Researcher: The target is a lysozyme inhibitor LprI-like N-terminal domain-containing protein from Sphingomonas.

Target sequence: MLILALALTLAGSPDLDRCLNTGEAAQGITPAMAACFGADHKRADGRLNRTYAATMKRLPSARRAALRTSQRAWIKQRDAACPLDQGDGVGTIERLNHPACLTKQTDRRTAWLARYR

Starting nanobody, numbered sequentially along the chain: EVQLVESGGGLVQPGGSLTLSCAASGFISSILRMAWYRQAPGKKRELVAGIKRLGNTYYMDSVKGRFTISRDNAKNSVYLQMNSLRAEDTAVYYCAALALIDYRLYDYWGQGTLVTVSS

Computed backbone of the complex, before any changes:
């Protein structure tokens, strides 16, 4: 498991990697790094919204209301799963881990929506 | 988990050179960046140099031109070449790694290696 080139490309998305290696984020400045993870979450949210719209289009109209309700409930579940606190006792790293948690939940939901029938 | 082990510290005269090594093991594919920190007695720990995933480097102002951070991917190791050493460089030097595992960031630290610069 010493494929460091794969590790460099697989540790995060290409856009996240570029952001973290640019400017103040590359220097470990917490607000700049947090902006990188926030932008990564915004990209994940965009993917979710596109997948949601595509899923709604292919569903029979009788099933669309149930999915709308499920999506609203999921947003509350995502926020509950990603509380802004200091779970590991490192305050600055928690500011980065919160948007990363949102991205994880969002990508999992996108995969679920893509297979929803 | 990531484990980090530093080596290469010691006693050196002003103007001398040392190379610090940091060997990484465990989930090394998760490492986003590695860095050297130092802490002198009674002072706050400070970032000395860092190396980004793609190889770009960062240095604190007081070590620019004297210290060089590098990486050997085949050995899973990061090095700090310290030249033109001064008394104010005396400190315990720590290797650190920032890793992203399953959408969560972790800080890992080595035990430290002492560098003493004295006549």

Every structure and binding verdict here comes from a computed model of the interface, not from measurement.

The first mutation is R53M in CDR2, where the binder's arginine rests against target Ala11 and hydrogen-bonds to the backbone of target Ala7. What happens?

Modeller: It is predicted to be tolerated, with no real gain, so the starting design remains the reference, the best design so far. Methionine finds no steady partner, while binder Leu100 picks up target Ala11. The arginine's contacts seem to count for little in this setting.

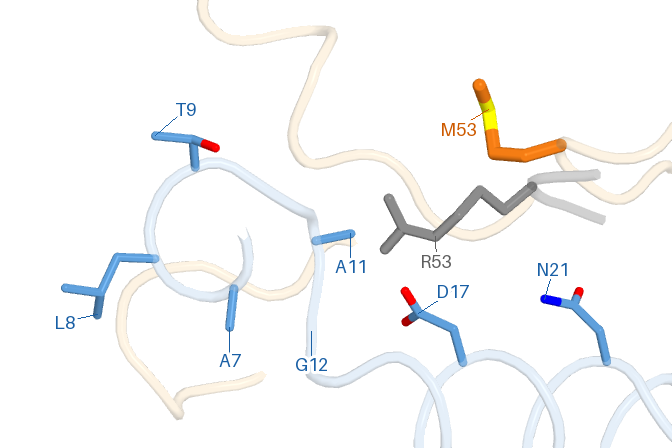
R53M, with the old side chain gray, the new one orange and target residues, including Ala7, Ala11 and Asp17, blue. Dashes in these pictures mark polar contacts in a single prediction; some don't hold up in repeat predictions, and the text doesn't count them.

Researcher: Binder Lys52, also in CDR2, lies against target Asn21 and Ala26. What about K52W?

Modeller: This mutant is predicted to be strongly advantageous and becomes the reference. Tryptophan keeps both contacts, reaches target Leu20 and Met33, and hydrogen-bonds to the Ala26 backbone. Binder Leu54 also meets target Asp17. The broad indole ring probably covers this hydrophobic patch better than a slender, charged lysine, while still offering a hydrogen-bond donor.

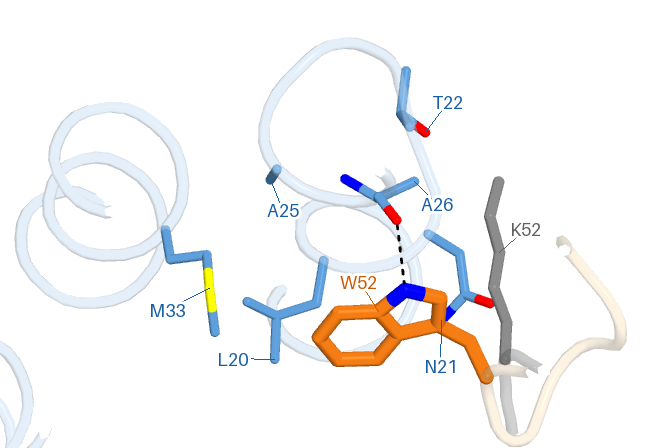
K52W beside target Leu20, Asn21, Ala26 and Met33.

Researcher: In CDR3, binder Leu100 sits against target Ala11. How does L100Y fare?

Modeller: It is predicted to be severely damaging. Tyrosine only grazes target Ala11, Phe37 and Ala100, and the binder shifts. Its Leu47 gains target Gln27, but its Leu54 and Asn56 lose contacts with target Asn21, and its Asp102 loses a salt bridge to target Lys104. The larger ring may not fit without displacing both loops.

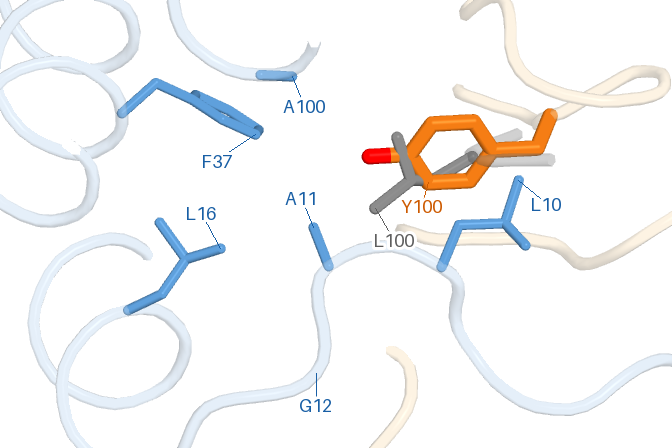
L100Y with target Ala11, Phe37 and Ala100.

Researcher: And S29W in CDR1, where serine just brushes target Leu10 and Ala11?

Modeller: That is predicted to be tolerated, but it is not carried forward. Tryptophan settles against target Leu10, apparently too peripheral a contact to matter much.

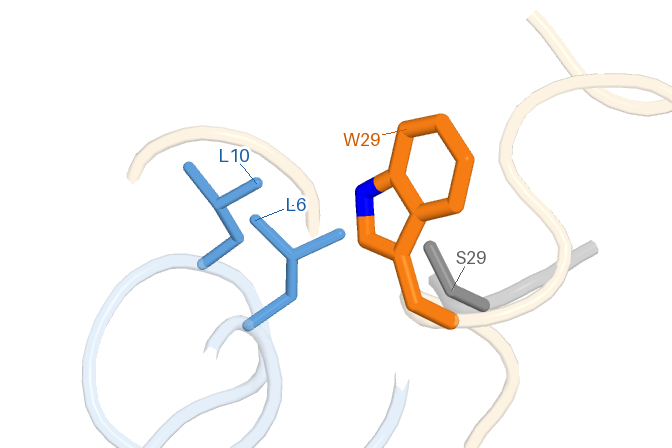
S29W near target Leu6 and Leu10.

Researcher: Binder Arg104 in CDR3 makes only glancing contact with target Glu94 and Asn97. What does R104H do?

Modeller: The predicted effect is neutral, and the reference keeps arginine. Histidine lies against target Asn97. Arginine has no salt bridge to the nearby glutamate, which may be why its charge is dispensable.

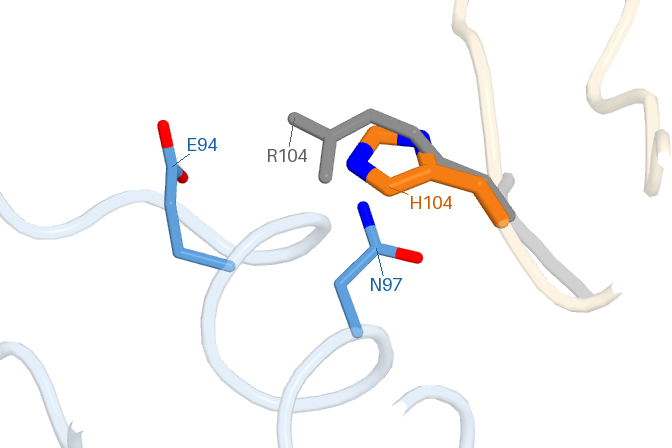
R104H with target Glu94 and Asn97.

Researcher: Y58F removes the hydroxyl from a CDR2 tyrosine that leans on target Gln27. What is the result?

Modeller: The mutation is predicted to be tolerated, leaving the reference unchanged. Phenylalanine keeps the Gln27 contact, suggesting that the hydroxyl adds little.

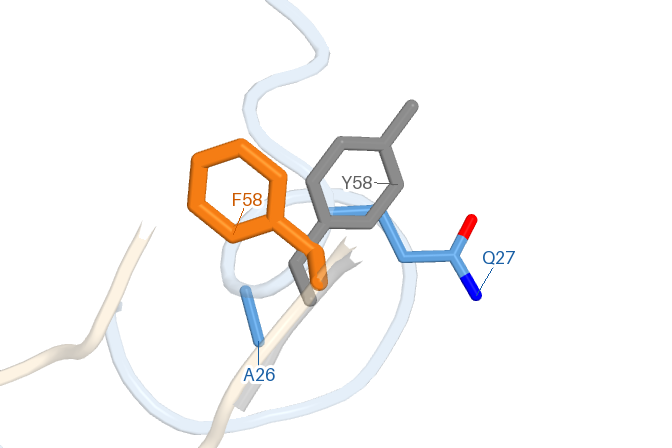
Y58F beside target Ala26 and Gln27.

Researcher: Binder Tyr103 in CDR3 lies across target Thr103, Lys104 and Asp107, and hydrogen-bonds to that aspartate. What about Y103H?

Modeller: It is predicted to be damaging. Histidine still touches target Thr103 and Lys104 but loses Asp107, hydrogen bond included. The shorter side chain probably cannot reach as far along this helix.

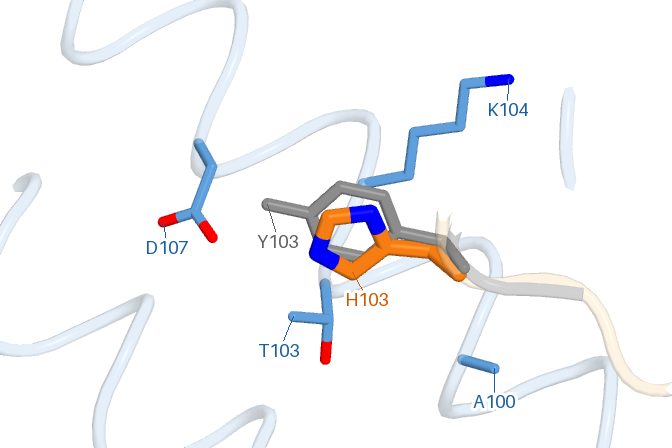
Y103H with target Thr103, Lys104 and Asp107.

Researcher: Back at binder Tyr58, which rests on target Gln27, how does Y58H compare?

Modeller: Histidine here is predicted to be advantageous, so the reference now carries K52W and Y58H. It keeps target Gln27, adds contact with Ala26 and hydrogen-bonds to the Ala26 backbone. The backbones of binder Gly55 and Asn56 gain hydrogen bonds to target Asn21, although binder Trp52 loses touch with that residue. Since phenylalanine makes no difference, the likely benefit is a smaller ring with a well-placed nitrogen, which lets CDR2 settle against the target.

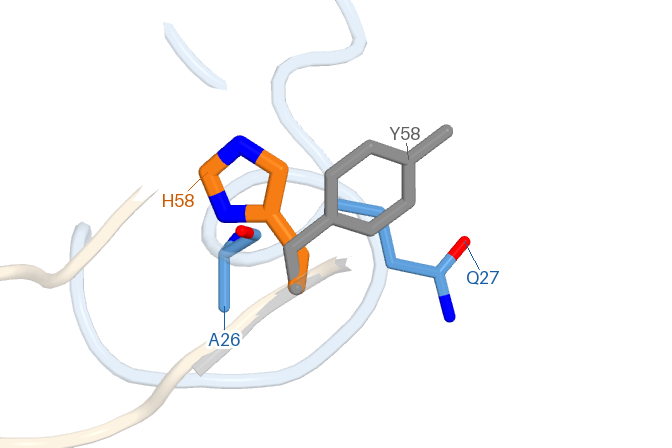
Y58H beside target Ala26 and Gln27.

Researcher: Binder Leu54 in CDR2 now nestles among target Asp17, Arg18 and Asn21. What happens with L54Y?

Modeller: This mutation is predicted to be highly damaging. Tyrosine retains only target Asp17. Binder Arg53 loses a hydrogen bond to the target Ala11 backbone, and binder Gly55 and Asn56 lose their backbone bonds to Asn21. A long, rigid ring seems to suit this helix surface less well than a compact branched chain, unsettling its neighbours.

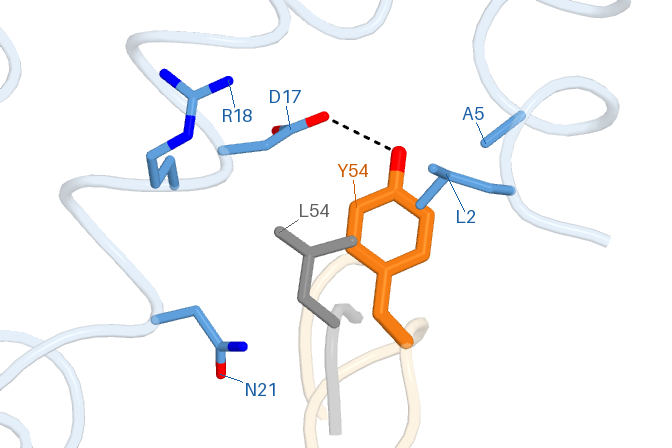
L54Y with target Asp17, Arg18 and Asn21.

Researcher: In this reference, binder Arg53 hydrogen-bonds to the target Ala11 backbone and forms a salt bridge with target Asp17. What does R53G do?

Modeller: It is predicted to be severely damaging. Glycine makes no lasting contact. Binder Leu32 gains target Ala11, but binder Leu54 loses target Arg18, and the Gly55 and Asn56 backbones release target Asn21. Arginine probably anchors the loop, and glycine's flexibility may add to the cost.

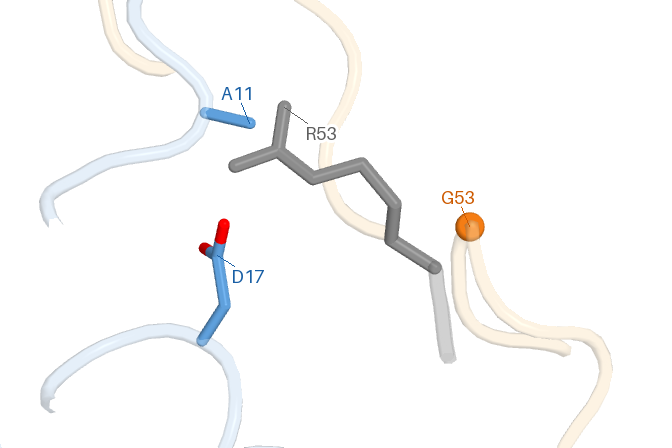
R53G with target Ala11 and Asp17.

Researcher: R53K puts another positive side chain in place of the arginine that holds target Ala11 and Asp17. How does it fare?

Modeller: Lysine is predicted to be damaging, though less so than glycine. The binder changes pose, with Lys53 touching and hydrogen-bonding to target Asn21 while its backbone bonds to that of target Ala26. Binder Trp52 trades target Leu20 and its Ala26 hydrogen bond for Gln27 and Gly28. Binder Leu32 takes over Leu20, and binder Leu54 leaves Asp17. Charge alone appears insufficient, perhaps because arginine's forked head can hold two partners at once.

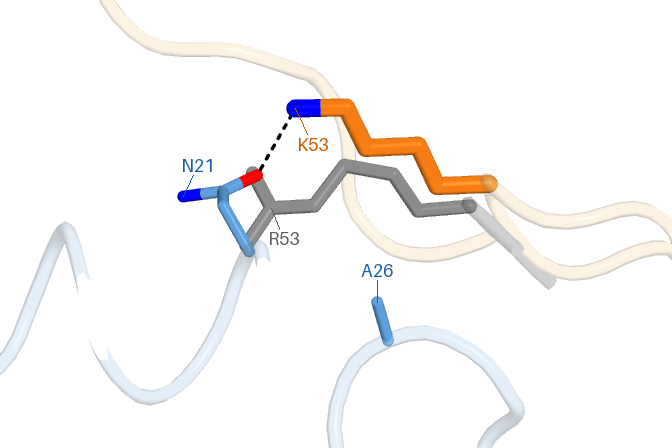
R53K with target Asn21 and Ala26, the old binder overlaid on the new pose.

Researcher: Binder Leu105 in CDR3 contacts target Phe37, Ile93 and Leu96, and its backbone hydrogen-bonds to target Asn97. And L105I?

Modeller: The swap is predicted to be tolerated, and leucine stays. Isoleucine keeps target Phe37, Leu96 and the backbone bond, exchanging contact with Ile93 for Asn97. Binder Gly55 loses its bond to target Asn21 at no evident cost. This hydrophobic patch seems to accept either branching pattern.

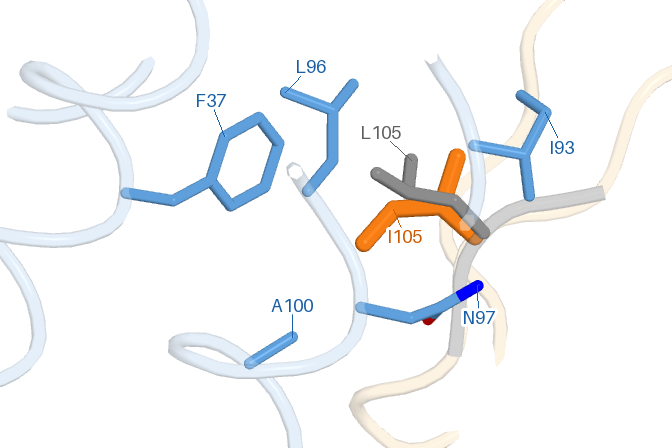
L105I among target Phe37, Ile93, Leu96 and Asn97.

Researcher: What about R53M on the current reference, where the arginine engages the target's Ala11 backbone and Asp17?

Modeller: Here it is predicted to be strongly damaging. Methionine merely skims target Ala7 and Leu8. Binder Leu32 gains target Ala11 and binder Trp52 regains Asn21, but Leu54 loses target Arg18, and the Gly55 and Asn56 backbone bonds to target Asn21 disappear. The same mutation is harmless in the starting design, where arginine has no salt bridge to lose. With Trp52 and His58 present, the loop appears to depend on it, so tolerance in one background need not transfer to another.

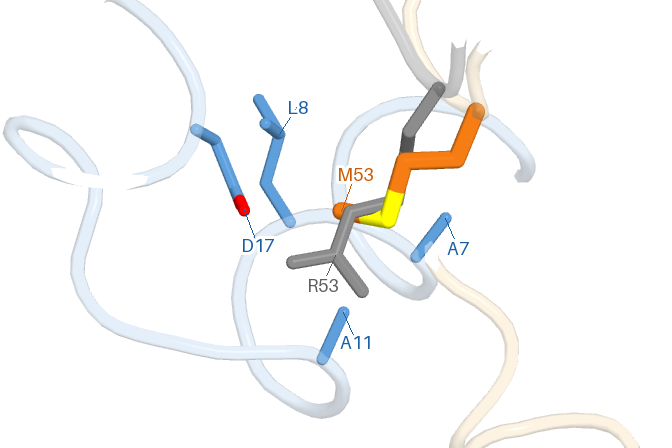
R53M with target Ala7, Leu8, Ala11 and Asp17.

Researcher: Binder Trp52 covers target Leu20, Ala26 and Met33 and bonds to the Ala26 backbone. What does W52V give?

Modeller: Valine is predicted to be very damaging. It touches only target Asn21. Binder Arg53 moves its hydrogen bond from the backbone of target Ala11 to that of Thr9, while binder Leu54 and Gly55 lose target Arg18 and Asn21, respectively. Being hydrophobic is apparently not enough, as valine lacks both the indole's reach and its donor.

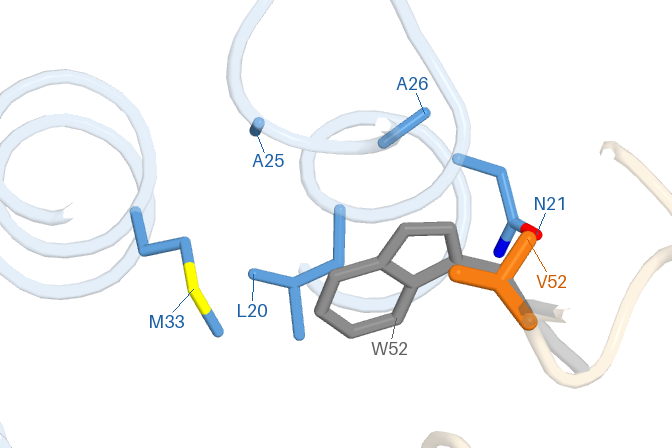
W52V beside target Leu20, Asn21, Ala26 and Met33.

Researcher: Y103L replaces the binder tyrosine that spans target Thr103, Lys104 and Asp107. What follows?

Modeller: It is predicted to be severely damaging. The mutant cannot be placed reliably on the target, so there are no new contacts to explain the result. Losing both ring and hydroxyl is a plausible cause.

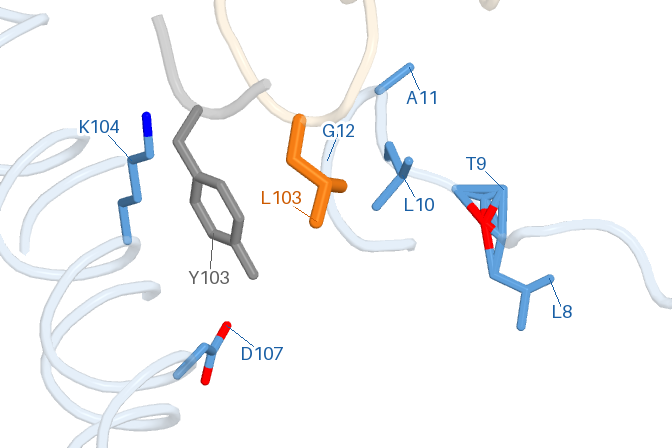
Y103L laid onto the earlier design's pose, with target Ala11, Lys104 and Asp107.

Researcher: Binder Ser30 in CDR1 hardly reaches target Ala11. How about S30L?

Modeller: That mutation is predicted to be damaging. Leucine makes fuller contact with target Ala11, and binder Trp52 regains target Asn21. These added contacts do not explain the decline.

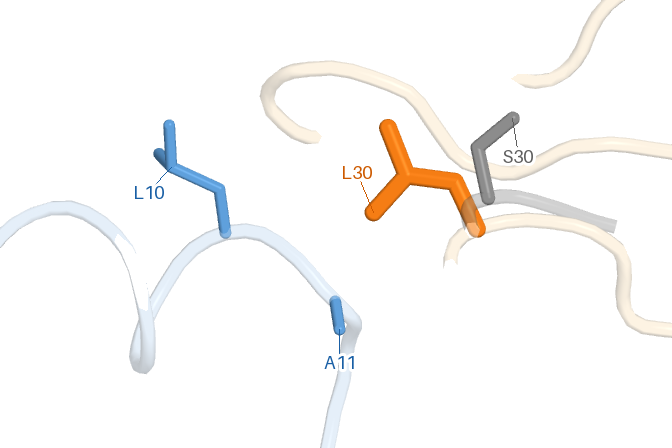
S30L near target Leu10 and Ala11.

Researcher: And Y103D, at the binder tyrosine that lies on target Thr103 and Lys104 and bonds to target Asp107?

Modeller: Aspartate is predicted to be strongly damaging. It forms a salt bridge with target Lys104, but the binder moves. Its Arg33 and Leu47 engage target Gln27 and its Asn56 gains a hydrogen bond to target Asn21, while its Arg53 loses the Ala11 bond and its Leu54 leaves target Asp17 and Arg18. The salt bridge seems a poor substitute for the ring, and target Asp107 may repel the new charge. Histidine, the only aromatic replacement, costs least at this position.

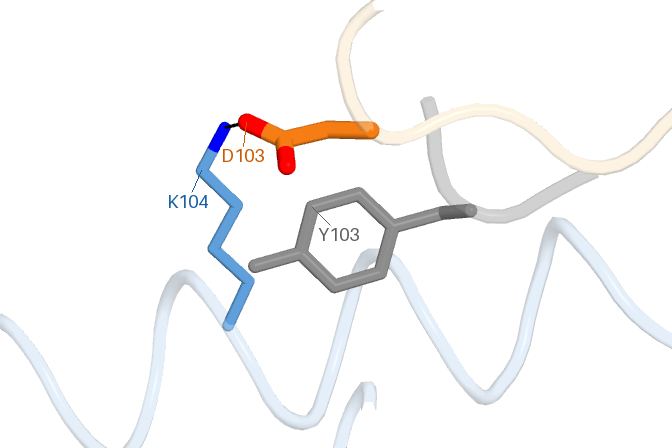
Y103D with target Lys104, the old binder overlaid on the new pose.

Researcher: Which design is best overall?

Modeller: The mutant carrying K52W and Y58H, which is predicted to be far better than the start and has a confidently modelled interface.

Its sequence is: EVQLVESGGGLVQPGGSLTLSCAASGFISSILRMAWYRQAPGKKRELVAGIWRLGNTHYMDSVKGRFTISRDNAKNSVYLQMNSLRAEDTAVYYCAALALIDYRLYDYWGQGTLVTVSS

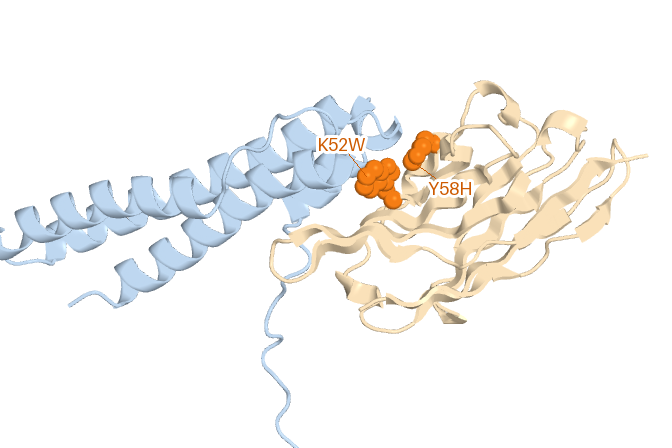
The whole final complex, with the target pale blue, the binder pale orange and the side chains changed by K52W and Y58H as orange spheres.

Researcher: What does this target want from a binder?

Modeller: The predictions favor an interface carried by CDR2 and CDR3. In CDR2, they favor tryptophan at 52 to cover target Leu20 and Met33, and histidine at 58, with both bonding to the target Ala26 backbone. Alongside these, arginine at 53 links target Ala11 and Asp17, leucine at 54 fits the helix, and the backbone at 55 and 56 holds target Asn21.

In CDR3, they favor leucine at 100 against target Ala11, tyrosine at 103 reaching target Asp107, and leucine or isoleucine at 105 on target Phe37 and Leu96. Binder Asp102 pairs with target Lys104, though no mutant tests it directly.

The mutations at binder positions 29 and 104 make little difference. The predictions argue against tyrosine at 54 or 100, leucine at 30, a small side chain at 52, and replacing Tyr103 or, in this improved loop, Arg53, even where the substitute offers a new contact of its own.